# Mutations in a nanobody designed against a Psychrobacter sanguinis WYL domain-containing protein

Target, a WYL domain-containing protein from Psychrobacter sanguinis (possibly a single domain of it): MILRLKINHIAAQHLTERPLSNDQTLEKLDEKNLLLTATVMNTVRLEDWLISMSHMSEVLEPVKLREMIIDRLTDGLNQYTK

Starting nanobody (VHH): EVQLVESGGGLVQAGDSLRLSCTASGRGFFPVYMAWFRQAPGKEREFVSVINRLLGTTDYADSVRGRFSISADSAKNTVYLQMNSLKPEDTAVYYCAVTNRVVLPNRRDESEYTHWGQGTQVTVSS

Predicted structure:
């Protein structure tokens, strides 16, 4: 799948040190955010990583992955807020 | 569209210094690797230096190591090449090359770079 991920510069530095794929590229969205594009396999490891980085990133595409991340974050928040 | 503008070339004497600059422009383009290549008359284009703009890591061809220094402006899409102790064999057209790819299997290989400047002439007389 082609992942499109909105990230801040801190996350961009981490992903330059440990890339998600060999075809990973960066584009500028605004002064604070970059767009990462990468061809990746949809694995549990990727999903867990995306959740762990959710304070510095937003999944834009694929939409199905974005919806799954939203659901997991919502469930996570509900553990703290009822 | 991405455009690269090199500047700073010229005619100098052996032992002199020059500073080249290159600015990449284009809506949304974010150069990750910024590199310098050069081509002397009748020779193939060769790698000079590269910087990873996010990590600050650098690499140099053996022929320029210790004499040339590459740096990048953190606020701009601009790369510089400080060339000290210039020799006649440094005479060449110097090209700026960039890519927004994060992984380069061979960062010294010109095929890794997606956008190129038109070049700036550096001439070092003896």
């Amino acid at each position: 799948m082609i992942l499109r991920l909105k990230i801040n510069h801190i996350a961009a530095q981490h992903l330059t040190e440990r890339p998600l794929s060999n075809d990973q590229t960066l584009e500028k969205l605004d002064e604070k955010n970059l767009l990462l594009t990468a061809t990746v396999m949809n694995t549990v490891r990727l999903e867990d990583w995306l959740i762990s980085m959710s304070h510095m990133s937003e999944v834009l595409e694929p939409v199905k992955l974005r919806e799954m991340i939203i659901d997991r974050l919502t469930d996570g928040l509900n553990q703290y807020t009822k | 569209e991405v455009q690269l503008v090199e500047s700073g070339g010229g005619l100098v004497q052996a032992g002199d210094s020059l500073r080249l600059s290159c600015t990449a422009s284009g809506r949304g383009f974010f150069p990750v690797y910024m590199a310098w290549f050069r081509q002397a008359p009748g020779k193939e284009r060769e790698f000079v230096s590269v910087i990873n703009r996010l990590l600050g890591t650098t690499d140099y061809a053996d022929s320029v190591r210790g004499r040339f220094s590459i740096s990048a402006d953190s606020a701009k899409n601009t790369v510089y090449l400080q060339m000290n102790s210039l020799k006649p064999e440094d005479t060449a057209v110097y090209y700026c090359a960039v890519t927004n790819r994060v992984v380069l299997p061979n960062r010294r290989d010109e095929s890794e770079y997606t956008h190129w400047g038109q070049g700036t002439q550096v001439t070092v007389s003896s």

The site on the target comprised helical residues (His9, Ala12, Gln13, Leu15, Thr16), a loop (Pro19 and Ser21 to Gln24) and strand residues (Thr25 to Lys28, Leu34, Leu36). The starting nanobody faced it with all three binding loops, CDR1, CDR2 and CDR3. Residues are numbered sequentially along each chain, not by an antibody scheme, and all mutations were in the nanobody. Every structure and binding outcome here was computed, not measured.

## Trial 1: Phe30Tyr + Asn100Thr

Phe30Tyr + Asn100Thr was predicted to diminish binding sharply relative to the starting design, and no reliable pose emerged. Phe30 in CDR1 had packed against target His9, Leu26, Glu27, Lys28 and Leu34. Asn100 in CDR3 had rested on target Thr25 and hydrogen-bonded to the backbone of Leu26. Either the added ring hydroxyl or the branched threonine could have disturbed this fit.

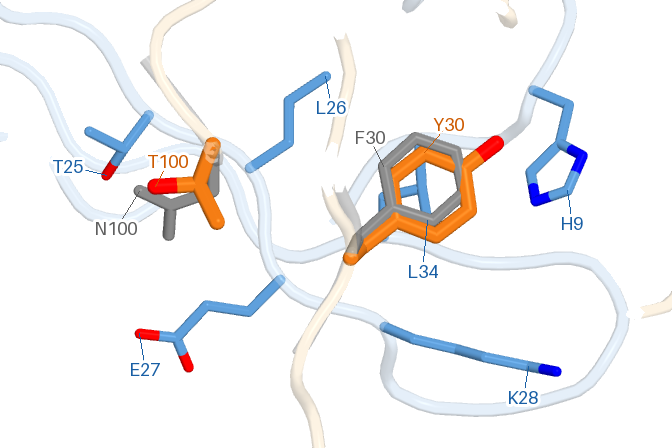
Phe30Tyr + Asn100Thr near target His9, Thr25, Leu26 and Leu34, with old side chains in gray, new ones in orange and target residues in blue. Each close-up shows one of several predicted models, with close polar atoms joined by dashes; the description keeps to bonds found in a majority of the models.

## Trial 2: Val102Ile + Val103Thr

With Val102Ile + Val103Thr, predicted affinity was essentially unchanged, and the starting design was kept. In CDR3, Ile102 preserved valine's packing on target Thr16, Gln24 and Leu26 and its backbone bond to Gln24, while also reaching Thr25. Thr103 still touched target Asn22 but lost Pro19. Small gains and losses may have cancelled.

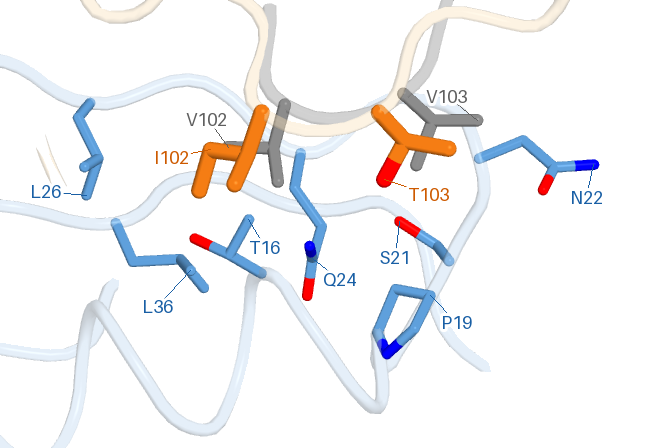
Val102Ile + Val103Thr beside target Thr16, Pro19, Asn22, Gln24 and Leu26.

## Trial 3: Phe30Leu + Val32Tyr

Phe30Leu + Val32Tyr made the modelled interaction much weaker, leaving the nanobody's placement uncertain. Both original CDR1 side chains had packed on target Leu26. Leucine removed a flat aromatic surface and tyrosine added bulk nearby, but their effects could not be separated.

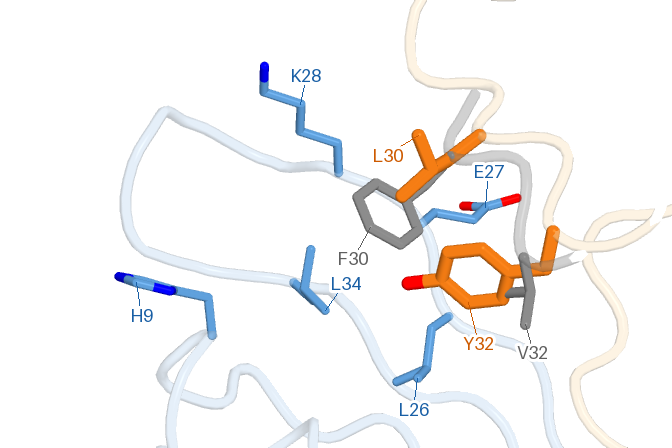
Phe30Leu + Val32Tyr near target His9, Leu26 and Leu34.

## Trial 4: Phe30Ile

Phe30Ile left the nanobody far less likely to bind, by the model, and without a dependable pose. This mutation isolated position 30. Isoleucine is hydrophobic but shorter and branched near the backbone, so the patch around target Leu26 and Leu34 appeared to need the ring's shape as well as its nonpolar character.

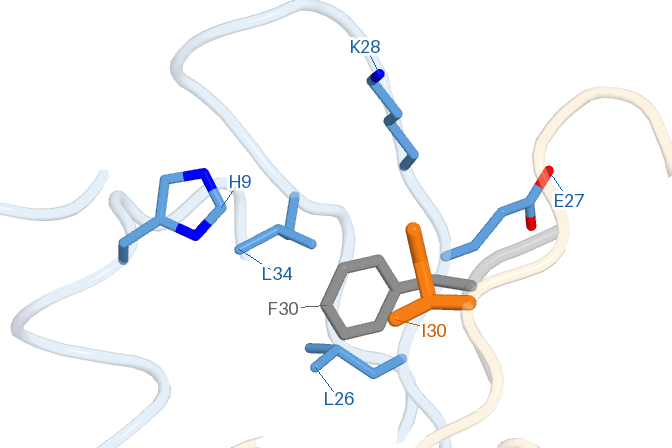
Phe30Ile facing target His9, Leu26, Glu27, Lys28 and Leu34.

## Trial 5: Val103Asn

After Val103Asn, predicted binding stayed about the same, and the mutation was not retained. Valine had packed on target Pro19 and Asn22. Asparagine kept Pro19 and hydrogen-bonded to target Gln24 and the Thr16 backbone, while nanobody Leu54 lost contact with Thr16. The new bonds may only have offset the lost packing and the cost of shedding water.

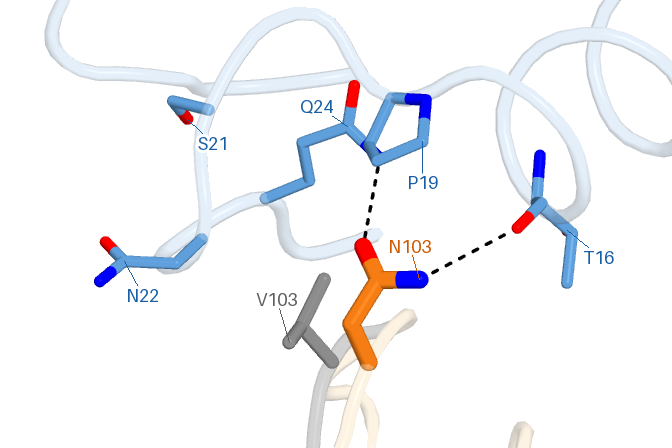
Val103Asn among target Thr16, Pro19, Asn22 and Gln24.

## Trial 6: Phe30Leu + Leu55Gln + Arg101Gly

Phe30Leu + Leu55Gln + Arg101Gly decreased predicted affinity greatly, and the model could not settle on a complex. Leu55 in CDR2 had packed on target Thr16 and Glu17, whereas Arg101 in CDR3 had only grazed Gln24 and Thr25. Losing the Phe30 ring was a plausible cause, given trial 4, although a polar residue at 55 or a flexible glycine at 101 could have contributed.

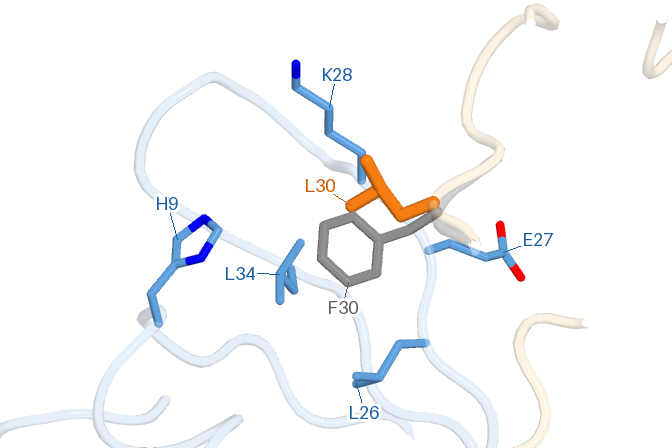
Phe30Leu near target His9, Leu26 and Leu34, with the variant laid onto the earlier design's pose.

## Trial 7: Gly28Asn + Asn100Thr

For Gly28Asn + Asn100Thr, predicted binding was much weaker, with no trustworthy pose. Gly28 in CDR1 had formed a backbone hydrogen bond with target Lys28, and Asn100 had done likewise with target Leu26. Asn100Thr had also featured in trial 1, which cast suspicion on it without isolating it.

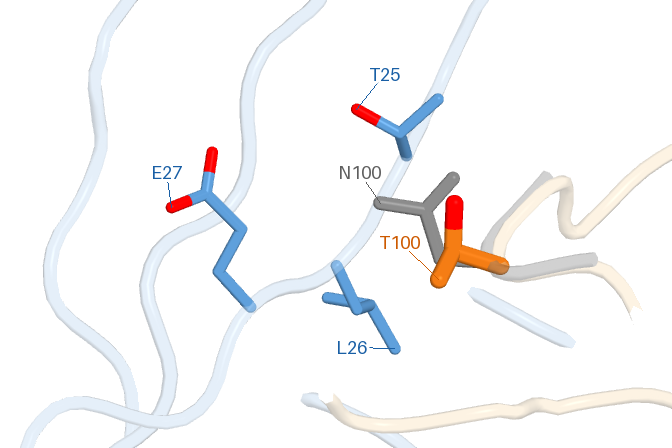
Asn100Thr alongside target Thr25, Leu26 and Glu27.

## Trial 8: Val103Ser

Val103Ser was predicted to diminish binding severely, and the binding mode became unclear. Serine may have been too small to replace valine's packing on target Pro19 and Asn22, and too short to form asparagine's hydrogen bonds. Polarity alone was an unlikely cause, since threonine and asparagine had been tolerated.

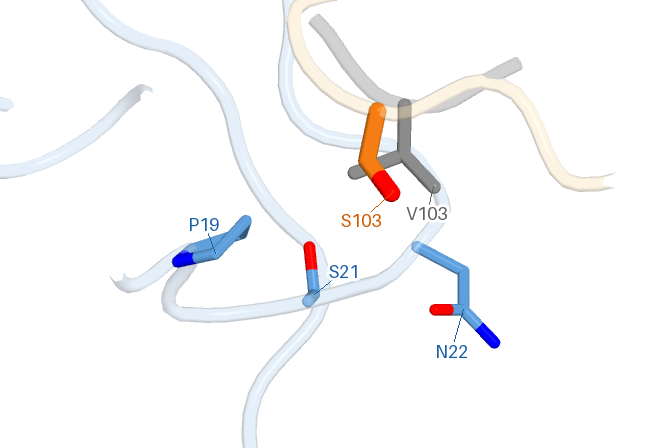
Val103Ser next to target Pro19, Ser21 and Asn22.

## Trial 9: Gly28Asn + Val102Leu

Gly28Asn + Val102Leu increased predicted affinity, and this variant became the best design so far. Asn28 kept the backbone bond to target Lys28. Leu102 retained valine's contacts and added target Leu15 and Thr25, although nanobody Leu54 lost Thr16. The longer side chain probably filled the space between helix and strand better, but the trial did not separate the mutations.

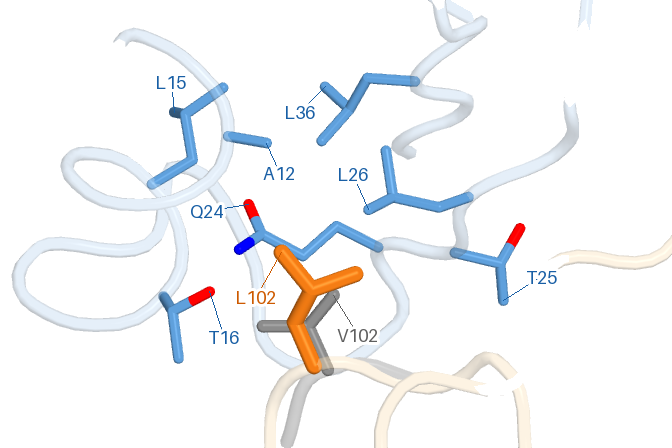
Val102Leu among target Leu15, Thr16, Gln24, Thr25 and Leu26.

## Trial 10: Arg101Ser

With Arg101Ser, the modelled interaction became much weaker, and the mutation was dropped. In the best design so far, Arg101 hydrogen-bonded to the backbone of target Asn22. Serine lost that bond and only brushed Gln24 and Thr25, suggesting that this position needed a side chain large enough to engage the target loop.

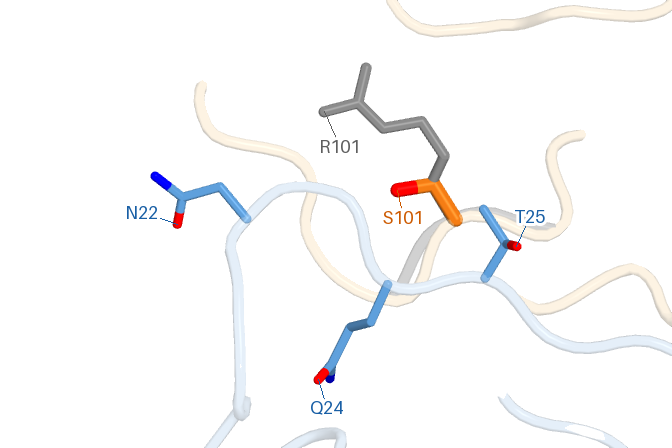
Arg101Ser near target Asn22, Gln24 and Thr25.

## Trial 11: Val103Asn

Val103Asn, now alongside Asn28 and Leu102, was predicted to boost binding and was carried forward. As in trial 5, asparagine gave up packing on target Asn22, kept Pro19, and hydrogen-bonded to Gln24 and the Thr16 backbone. Nanobody Leu102 lost contact with Thr16. The contacts did not explain the different outcome, though the changed neighbor at 102 may have mattered.

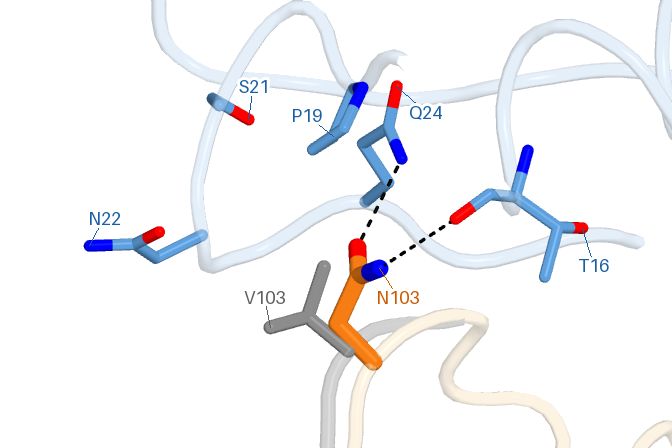
Val103Asn beside target Thr16, Pro19 and Gln24.

## Trial 12: Phe30Val + Leu102Phe

Phe30Val + Leu102Phe made binding far less likely, by the model, and yielded no credible pose. Phe30 had been packing on target Leu26, Glu27 and Leu34, and Leu102 on Leu15 and Gln24 to Leu26. Valine probably shared isoleucine's shortcoming at position 30, so whether phenylalanine could fit at 102 remained open.

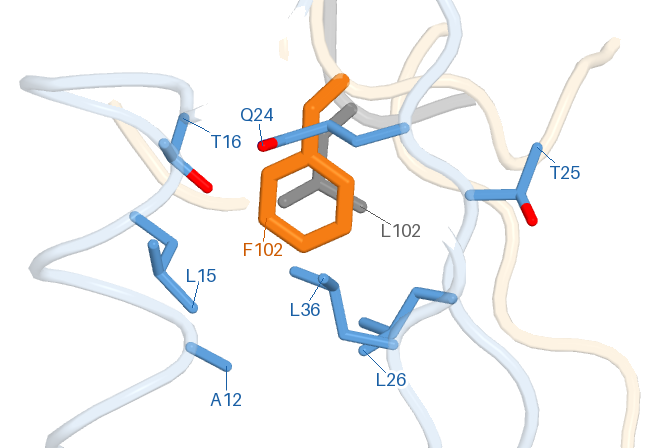
Leu102Phe facing target Leu15, Gln24, Thr25 and Leu26.

## Trial 13: Leu54Phe + Arg101Leu + Asn103His

Predicted affinity decreased steeply with Leu54Phe + Arg101Leu + Asn103His, and the complex could not be modelled with confidence. Leu54 in CDR2 had packed on target Ala12 and made a backbone hydrogen bond to Gln13. A ring there may have crowded the helix. Leu101 could not supply arginine's bond to target Asn22, and His103 may not have matched asparagine's bonding geometry. None could be singled out.

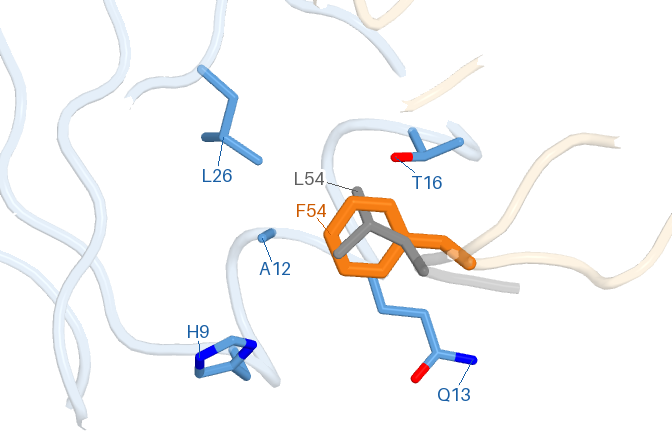
Leu54Phe against target His9, Ala12, Gln13 and Thr16.

## Trial 14: Leu54Val + Arg101Tyr

Leu54Val + Arg101Tyr gave stronger predicted binding, and both mutations were kept. Val54 held leucine's contacts, added packing on target Gln13 and gained a backbone hydrogen bond to His9, perhaps because a smaller residue let CDR2 settle against the helix. Tyr101 exchanged the bond to target Asn22 for packing on Asp23 and Thr25. Either mutation, or both, could have supplied the gain.

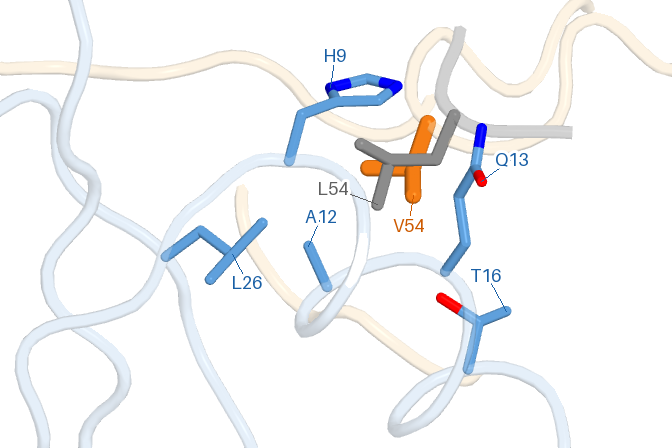
Leu54Val against target His9, Ala12 and Gln13.

## Trial 15: Asn28Gly

The reversion Asn28Gly left the modelled interaction about as strong as before, so Asn28 stayed. Both residues bonded to target Lys28 through the backbone, which needs no side chain. This suggested that Val102Leu had provided the gain in trial 9.

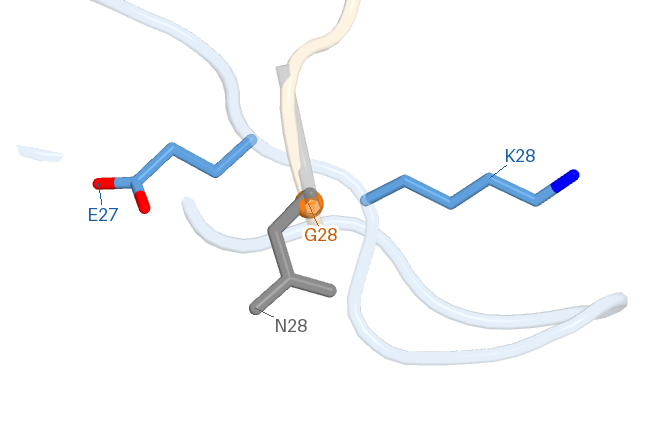
Asn28Gly beside target Glu27 and Lys28.

## Trial 16: Asn28Gly + Asn103Val

Asn28Gly + Asn103Val weakened predicted binding and was not adopted. Gly28 kept its bond to target Lys28. Val103 regained packing on target Asn22 but lost the hydrogen bonds to Thr16 and Gln24. Because Asn28Gly alone had been neutral, the decline pointed to position 103, where those bonds appeared to outweigh valine's packing in this design.

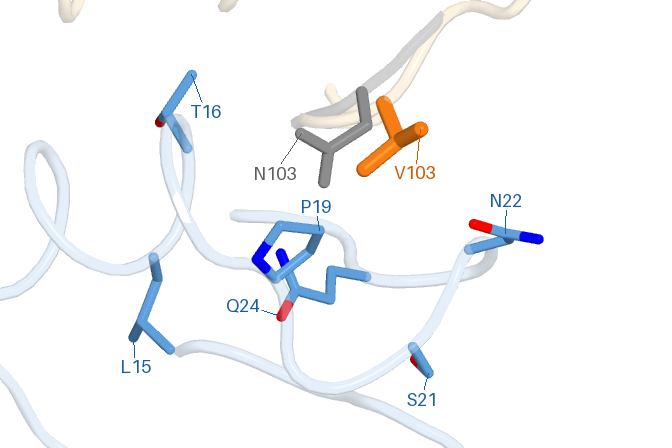
Asn103Val among target Thr16, Pro19, Asn22 and Gln24.

## Trial 17: Asn28Gly + Leu55Ile + Pro105Arg

Asn28Gly + Leu55Ile + Pro105Arg strengthened the modelled interaction, and all were retained. Gly28 preserved the bond to target Lys28, Ile55 packed on target Gln13 and Thr16 as leucine had, and neither residue at CDR3 position 105 touched the target steadily. The contacts therefore did not explain the gain. A subtler fit at 55 or altered loop flexibility at 105 was possible.

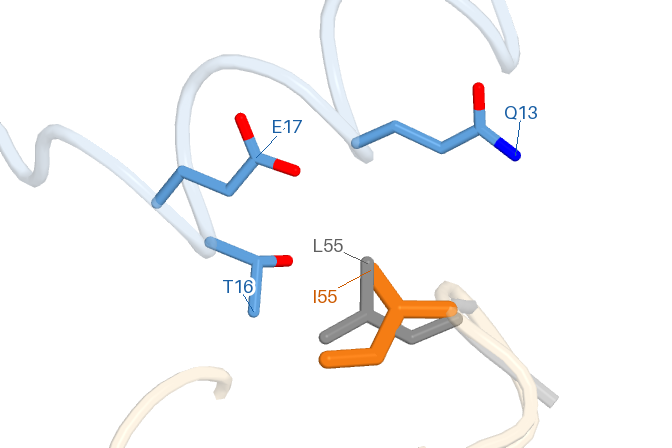
Leu55Ile near target Gln13, Thr16 and Glu17.

## Final design and what the target favors

The best design overall came from trial 17 and carried Leu54Val + Leu55Ile + Arg101Tyr + Val102Leu + Val103Asn + Pro105Arg. Its predicted binding was far stronger than that of the starting nanobody, and its interface was modelled with confidence.

Final nanobody: EVQLVESGGGLVQAGDSLRLSCTASGRGFFPVYMAWFRQAPGKEREFVSVINRVIGTTDYADSVRGRFSISADSAKNTVYLQMNSLKPEDTAVYYCAVTNYLNLRNRRDESEYTHWGQGTQVTVSS

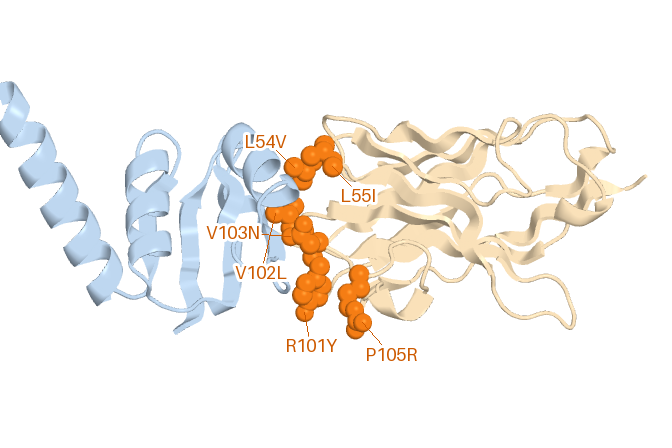
The whole final complex, with the target in pale blue, the nanobody in pale orange and side chains that differ from the start as orange spheres.

The predictions favored a binder that pairs with the target's backbone at Gln24, Leu26 and Lys28, through nanobody positions 102, 100 and 28. Glycine and asparagine served equally at 28, and Asn100 was present in every improved design. Around these bonds, the model preferred phenylalanine at 30 over target Leu26 and Leu34, supported by Val32, and leucine at 102 reaching target Leu15.

At the target loop, the predictions favored a large residue at 101, arginine or tyrosine. Once Leu102 was present, they also favored asparagine at 103, bonding to target Thr16 and Gln24. The target helix was suited by aliphatic residues, Val54 and Ile55, although neither was tested alone.

The clearest changes to avoid, by the model, were replacing the Phe30 ring and shrinking position 101 or 103 to serine. Threonine at 100 and aromatic residues at 32, 54, 102 or 103 appeared only in combinations with much weaker predicted binding, so they remain suspect but individually untested.